# Substitutions in a nanobody against a ParB/Sulfiredoxin domain-containing protein

Target, a ParB/Sulfiredoxin domain-containing protein or one domain of it: MGKTYSVDALLDLTRNTPVVDFDLKRVTWMIDDDYDVKRMRAADISVPIIVTQLPTGEWVTLDGYHRVIKAAWQEKRKTIPAKIVTPQMLKTL

Starting nanobody, numbered sequentially along the chain: EVQLVESGGGLVQPGGSLRLSCAASGSISNILKEAWYRQAPGKGRELVAGIYLGTVLSYADSVKGRFTISRDNAKNTLYLQMNSLRPEDTAVYYCAFLKLNLRSRSLKDYWGQGTLVTVSS

All structures and outcomes here are computed, by predicting each complex and scoring its interface, and none is measured.

## Step 1: Leu32→Phe and Ser58→Arg

With Leu32→Phe in CDR1 and Ser58→Arg in CDR2, the nanobody comes out far behind in the prediction. Leu32 only grazes the target's Thr52, Leu54 and Leu90, while Ser58 rests against its Lys91. The variant has no reliable placement on the target. Added bulk or a positive charge beside the lysine could be responsible. The starting sequence remains the working design.

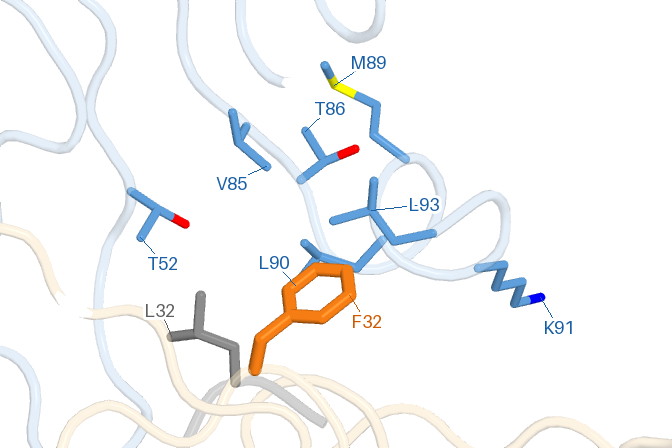
Leu32→Phe near the target's Thr52 and Leu90, with the variant laid onto the earlier pose, the old side chain gray, the new one orange and target residues blue. These views use one predicted model apiece and draw its polar contacts as dashes; the text goes by what most predictions agree on, which may be fewer bonds.

## Step 2: Asn30→Asp and Ile31→Phe

The CDR1 pair Asn30→Asp and Ile31→Phe finishes about level with the working design. Aspartate lies against the target's Leu54 as the similarly shaped asparagine does, and phenylalanine, like isoleucine, only brushes the target's Pro55. Neither finds a new partner, and neither is kept.

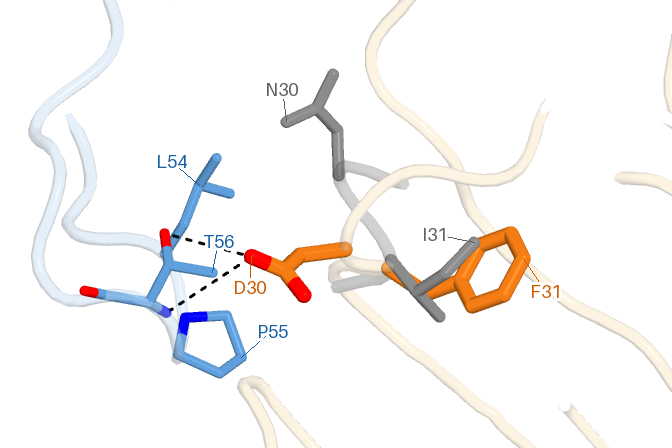
Asn30→Asp and Ile31→Phe beside the target's Leu54, Pro55 and Thr56.

## Step 3: Tyr52→Met and Leu107→Ser

Combining Tyr52→Met in CDR2 with Leu107→Ser in CDR3 gives a design far inferior by the score. Tyr52 covers the target's helical Pro87, Leu90 and Lys91. Leu107 touches the target's Tyr5 and Leu10 and forms a backbone hydrogen bond with Tyr5. The variant cannot be placed with confidence, perhaps because it gives up both a broad ring and a nonpolar branch. It is discarded.

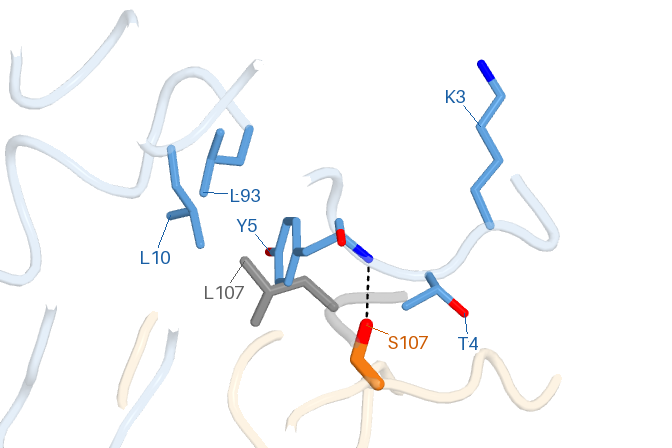
Leu107→Ser near the target's Tyr5 and Leu10.

## Step 4: Arg105→Met and Leu107→Tyr

Arg105→Met and Leu107→Tyr, both in CDR3, fall far behind in the prediction. Arg105 lies against the target's Tyr65 and hydrogen-bonds to it, a bond methionine is ill equipped to replace. Tyrosine at 107 may be too large for the space by the target's Tyr5 and Leu10. No dependable complex emerges to distinguish these explanations, and the pair is dropped.

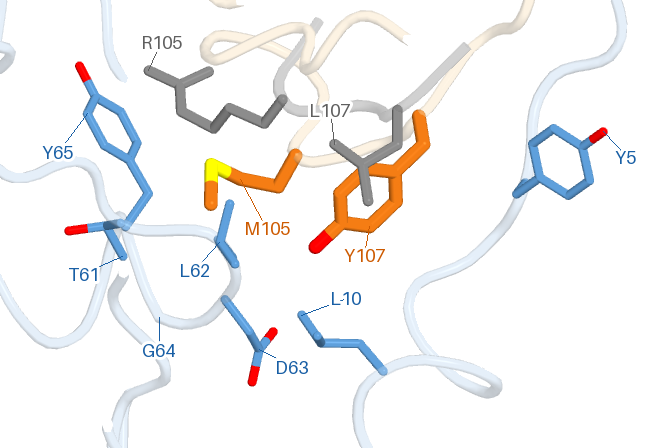
Arg105→Met and Leu107→Tyr with the target's Tyr5, Leu10 and Tyr65.

## Step 5: Leu100→Ile and Lys108→Arg

The CDR3 substitutions Leu100→Ile and Lys108→Arg come out ahead in the prediction. Leu100 touches the target's Val60 and Leu62, whereas isoleucine keeps only Leu62. Lys108 hardly reaches the target's Lys3 and Thr4, but arginine settles against both. Its longer side chain and flat tip may cover this strand better, although the pairing prevents assigning credit. Both enter the working design.

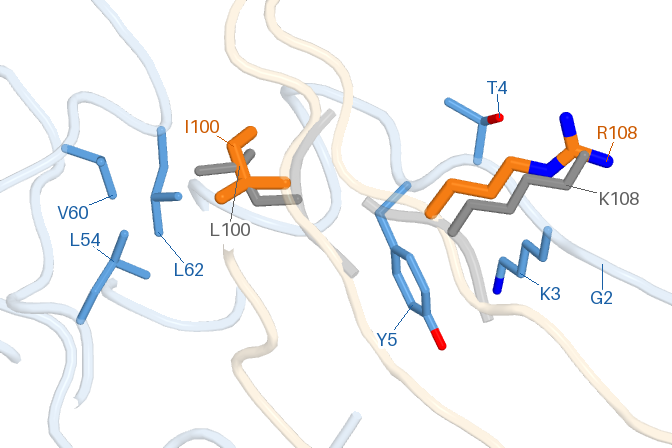
Leu100→Ile and Lys108→Arg with the target's Lys3, Thr4, Val60 and Leu62.

## Step 6: Leu32→Asn and Thr55→Asp

Leu32→Asn in CDR1, together with Thr55→Asp in CDR2, is far inferior by the score. In the working design, Leu32 now contacts the target's Thr52, and Thr55 skims its Pro87. The variant's position on the target is uncertain. An amide and a carboxylate may be costly to shield from water near these largely nonpolar surfaces. Neither is retained.

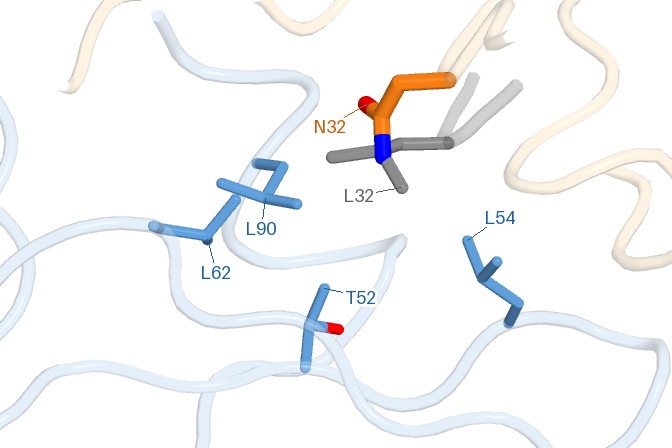
Leu32→Asn among the target's Thr52, Leu54, Leu62 and Leu90.

## Step 7: Tyr52→Ser and Leu107→Trp

The prediction puts Tyr52→Ser with Leu107→Trp far behind the working design. Serine is too short to reproduce the tyrosine's coverage of the target's Pro87, Leu90 and Lys91. Tryptophan may crowd the site where Leu107 pairs with the target's Tyr5. As in step 3, changing these positions together leaves no trustworthy complex, and the variant is set aside.

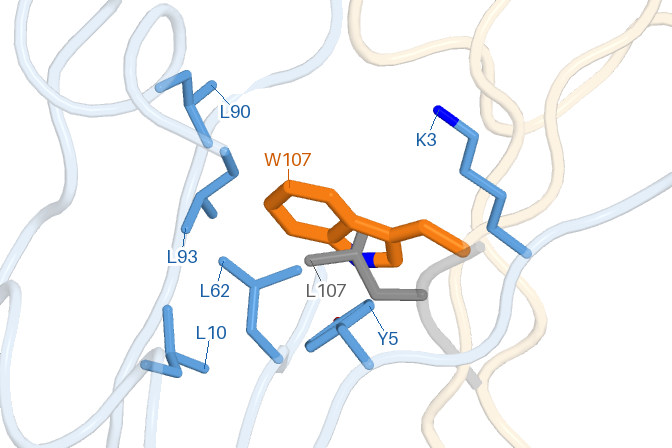
Leu107→Trp near the target's Lys3, Tyr5 and Leu10.

## Step 8: Leu98→Val and Arg105→Gly

Shortening two CDR3 side chains, through Leu98→Val and Arg105→Gly, proves far inferior by the score. Valine scarcely reaches the target's Tyr5, against which leucine fits. Glycine gives up the arginine's contact with the target's Tyr65 and only skims its Thr61 and Leu62. The binder's Arg108 also leaves the target's Thr4. Reduced packing plausibly explains the result, and both original residues stay.

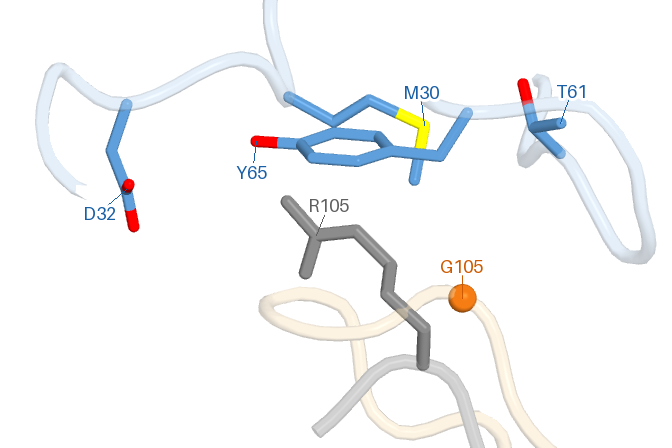
Arg105→Gly near the target's Met30, Asp32, Thr61 and Tyr65.

## Step 9: Asn30→Met and Leu102→Tyr

Asn30→Met in CDR1 and Leu102→Tyr in CDR3 come out behind in the prediction. Residue 30 moves from the target's Leu54 to its Val60, and residue 102 trades the target's Trp29 and Val60 for Met30 and Tyr65. The binder's Arg103 gains a salt bridge to the target's Asp32 and a hydrogen bond to its Asp34 backbone. These polar gains apparently do not repay the altered packing, and the pair is not kept.

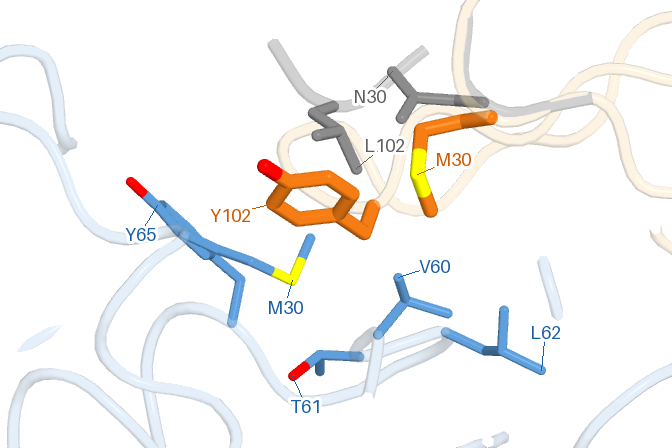
Asn30→Met and Leu102→Tyr near the target's Met30, Val60 and Tyr65, with the old binder laid onto the new pose.

## Step 10: Lys33→Ile and Leu107→Trp

Pairing Lys33→Ile in CDR1 with Leu107→Trp leaves the design far behind in the prediction. Lys33 hydrogen-bonds to the backbone of the target's terminal Leu93, which an isoleucine side chain cannot do. Tryptophan again adds bulk beside the target's Tyr5. Either could account for the lack of a credible binding arrangement, and the working design is unchanged.

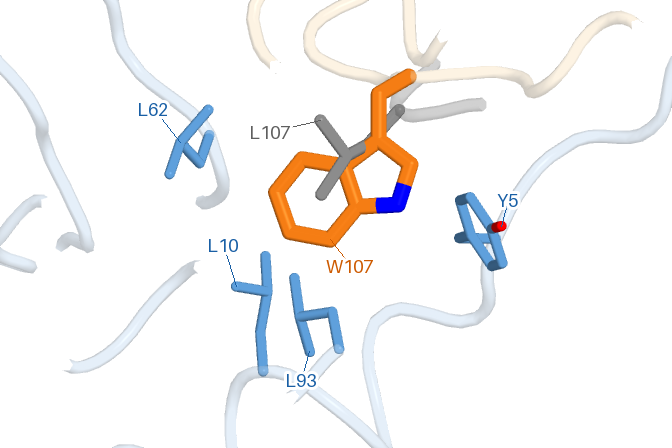
Leu107→Trp with the target's Tyr5, Leu10, Leu62 and Leu93.

## Step 11: Asn30→Val and Ser58→Asp

By the score, Asn30→Val with Ser58→Asp is inferior. Valine preserves the contact with the target's Leu54. Aspartate might be expected to attract the target's Lys91, yet it makes only glancing contact where serine sits closely. Opposite charges evidently do not guarantee a salt bridge, though the loss cannot be assigned to aspartate alone. Both substitutions are dropped.

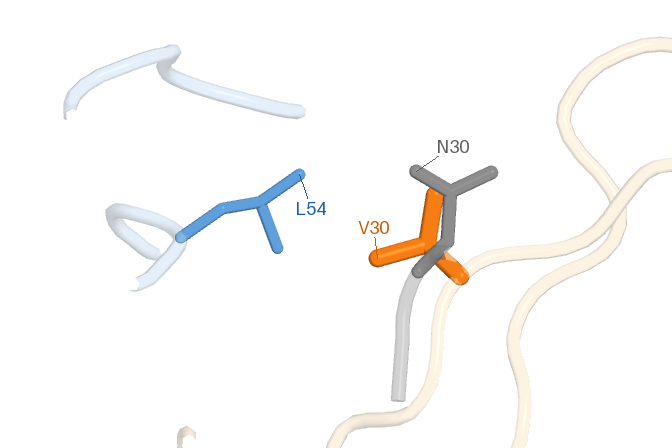
Asn30→Val beside the target's Leu54.

## Step 12: Arg105→Leu

On its own, Arg105→Leu comes out behind in the prediction. Both side chains lie against the target's Tyr65, so the contacts do not explain the difference. Arginine's reach or its positive charge, which can interact favorably with an aromatic ring, may matter. That would also fit the methionine and glycine variants. Arg105 stays.

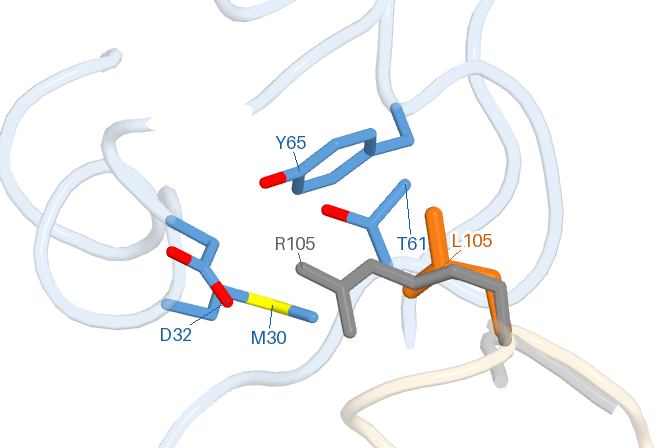
Arg105→Leu near the target's Asp32, Thr61 and Tyr65.

## Step 13: Ser58→Arg

Ser58→Arg, this time alone, is far inferior by the score. Arginine keeps the contact with the target's Lys91 and adds a hydrogen bond to its backbone, while the binder's Val56 also reaches that lysine. In CDR3, however, Arg108 loses the target's Lys3 and Thr4, and Asp109 loses its hydrogen bond to the target's Tyr5. The local gain seems to come at the expense of the distant strand. This substitution may also have contributed to the loss in step 1, and serine is retained.

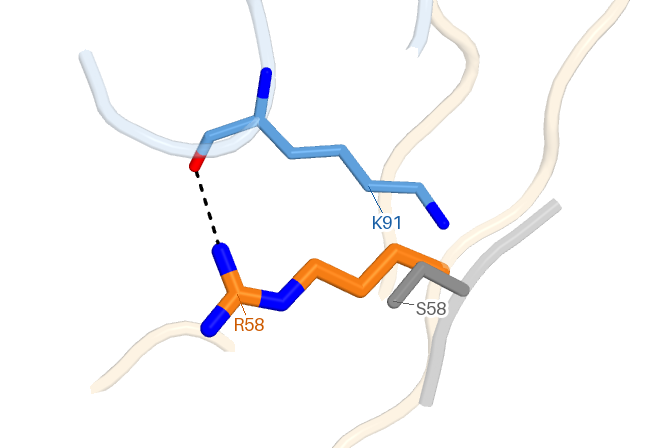
Ser58→Arg beside the target's Lys91.

## Step 14: Leu102→Asn

With Leu102→Asn, the design drops far behind in the prediction. Leucine sits against the target's Trp29 and Val60, whereas asparagine hydrogen-bonds to the target's Thr61 backbone and touches its Leu62 and Tyr65. The whole nanobody shifts. CDR2 gains contacts, but the binder's Asn30, Leu98 and Arg105 lose the target's Leu54, Tyr5 and Tyr65, respectively. Both asparagine and tyrosine leave the Trp29 and Val60 patch, suggesting that it suits an aliphatic side chain. Leu102 stays.

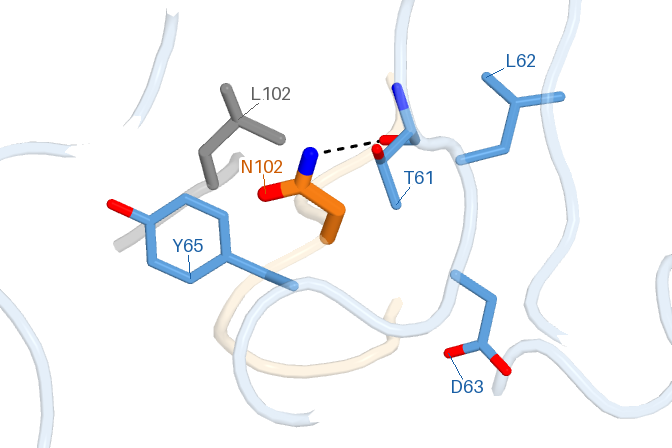
Leu102→Asn near the target's Thr61, Leu62 and Tyr65, with the old binder laid onto the new pose.

## Step 15: Ile100→Leu and Asp109→Tyr

The reversal Ile100→Leu, combined with Asp109→Tyr in CDR3, is far inferior by the score. Leucine regains the target's Val60. Tyrosine at 109 keeps the backbone pairing with the target's Lys3, still touches its Tyr5, and newly contacts and hydrogen-bonds to its Leu93. However, the aspartate's other hydrogen bonds, to the Lys3 backbone and to Tyr5, disappear, and the binder's Arg108 leaves the target's Thr4. Disruption of this polar network is a likely cause, although the reversal may contribute. Neither is adopted.

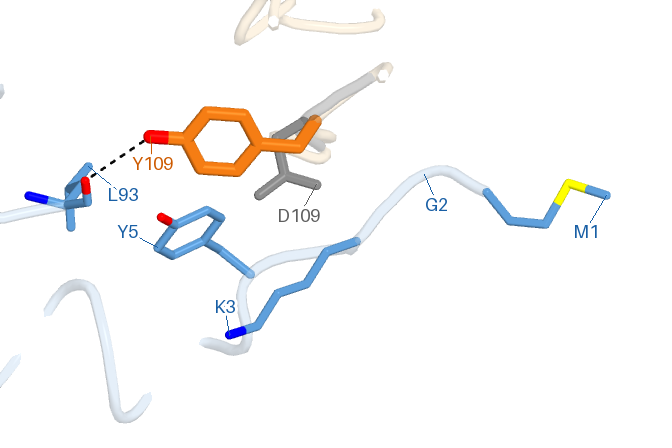
Asp109→Tyr with the target's Lys3, Tyr5 and Leu93.

## Step 16: Leu53→Pro

Leu53→Pro in CDR2 roughly ties with the working design. Leucine contacts the target's Thr86, Pro87 and Leu90, while proline meets its Pro55. The binder's Lys33 and Tyr37 gain hydrogen bonds to the target's backbone at Leu90 and Leu93, respectively. Meanwhile, its Val56, Ser58 and Leu102 lose the target's Pro87, Lys91 and Val60. Gains and losses appear to cancel, and leucine is kept.

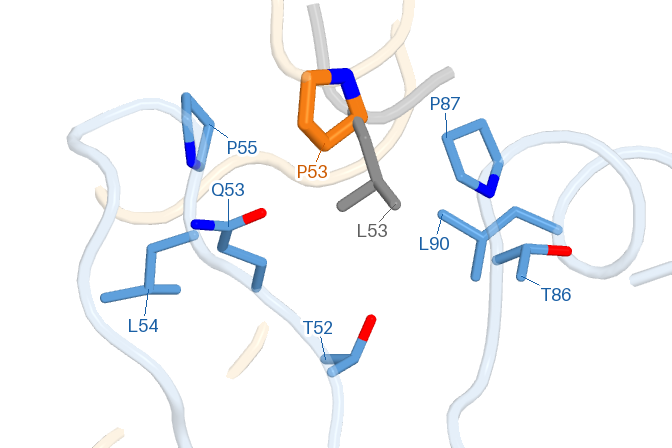
Leu53→Pro near the target's Pro55, Thr86, Pro87 and Leu90.

## Step 17: Val56→Leu

The CDR2 substitution Val56→Leu is superior by the score. Valine touches only the target's Pro87, but leucine extends along the helix to Gln88 and Lys91 as well. The binder's Ser58 also gains a hydrogen bond to that lysine. The extra carbon probably lets the side chain cover more of the helix without displacing its neighbors. Leu56 joins the working design.

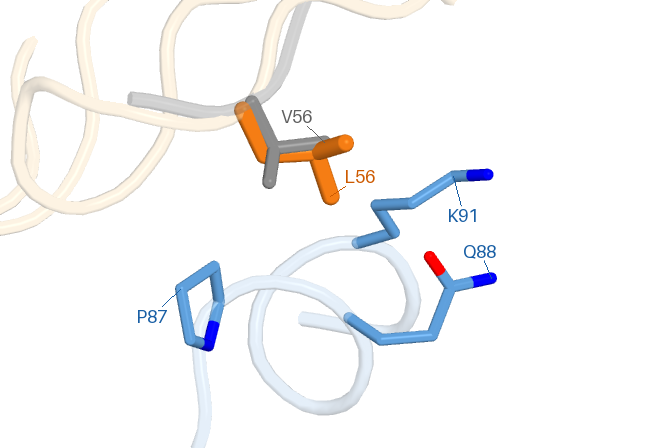
Val56→Leu with the target's Pro87, Gln88 and Lys91.

## Step 18: Lys33→Gly

Lys33→Gly comes out far behind in the prediction. It removes the side chain that hydrogen-bonds to the backbone of the target's Leu93, and the complex can no longer be modelled reliably. Glycine may also loosen CDR1, but the similar result with isoleucine in step 10 is consistent with a need for the lysine's amino group. Lys33 stays.

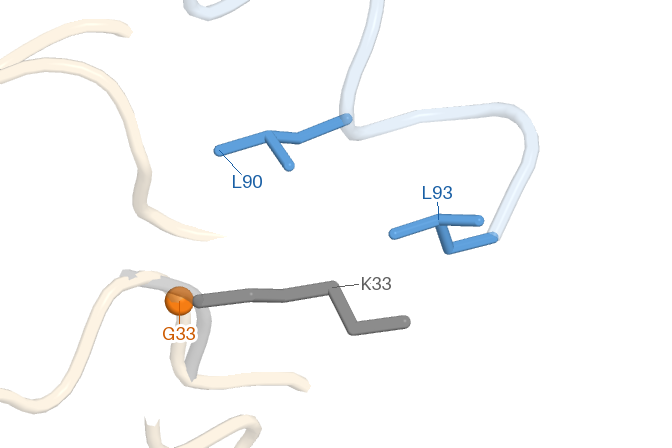
Lys33→Gly near the target's Leu90 and Leu93, with the variant laid onto the earlier pose.

## Step 19: Asn30→Ala and Ser106→Val

Together, Asn30→Ala in CDR1 and Ser106→Val in CDR3 come out ahead in the prediction. Alanine maintains the contact with the target's Leu54 using only a methyl group. Ser106 just brushes the target's Thr4, whereas valine fits against it. Better nonpolar contact along this strand is a plausible reason, but neither substitution is tested alone. Both are carried forward.

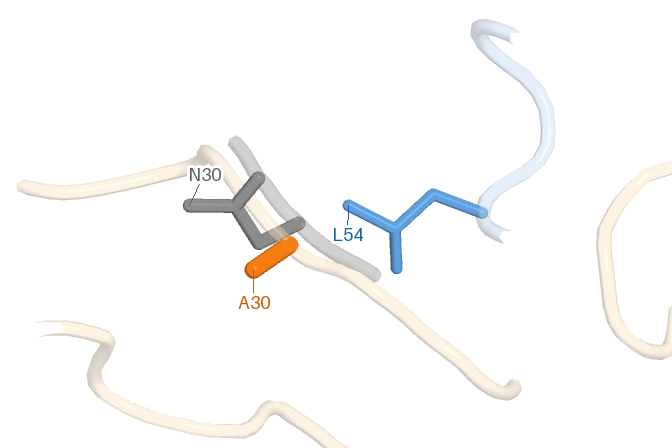
Asn30→Ala beside the target's Leu54.

## What the target wants from a binder

The best design overall carries Asn30→Ala, Val56→Leu, Leu100→Ile, Ser106→Val and Lys108→Arg. It is far superior to the start by the score, and its interface is predicted with confidence.

Final sequence: EVQLVESGGGLVQPGGSLRLSCAASGSISAILKEAWYRQAPGKGRELVAGIYLGTLLSYADSVKGRFTISRDNAKNTLYLQMNSLRPEDTAVYYCAFLKINLRSRVLRDYWGQGTLVTVSS

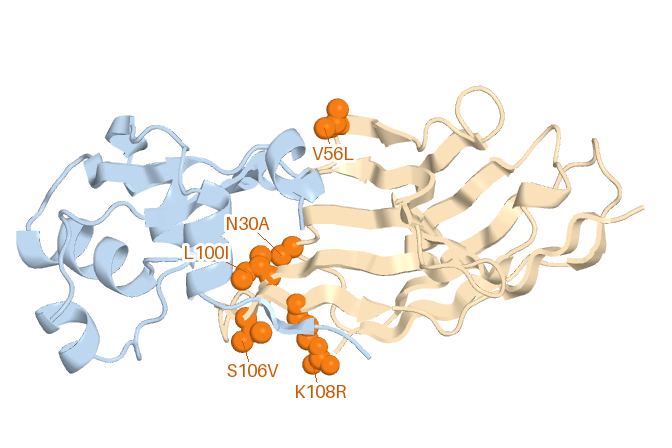
The final complex, with the target pale blue, the binder pale orange and the side chains that differ from the start as orange spheres.

Along the target's N-terminal strand, the predictions favor backbone pairing supported by fitting side chains. The binder's Leu107 pairs with Tyr5, and its Asp109 hydrogen-bonds to both Lys3 and Tyr5. Leucine at binder position 98 adds contact with Tyr5, while valine at 106 and arginine at 108 lie against the target's Thr4.

Across the middle of the site, the favored binder residues are mostly aliphatic. Ala30 meets the target's Leu54, Leu32 and Ile100 meet its Leu62, and Leu102 meets its Trp29 and Val60. Beside the target's Tyr65, arginine at binder position 105 is preferred to leucine.

At the target's C-terminal helix, around Pro87, Leu90 and Lys91, the predictions favor broad coverage by the binder's Tyr52, Leu53 and Leu56, with a small serine at 58. Position 53 also tolerates proline. The binder's Lys33 supplies a hydrogen bond to the target's Leu93 backbone.

The clearest changes to avoid, because each is tested alone, are removing the Lys33 side chain or placing arginine at 58, asparagine at 102 or leucine at 105. Replacements at 32, 52, 98, 107 and 109 also fare poorly, though only in pairs. Throughout, a new hydrogen bond or salt bridge brings no predicted advantage when established contacts are lost elsewhere.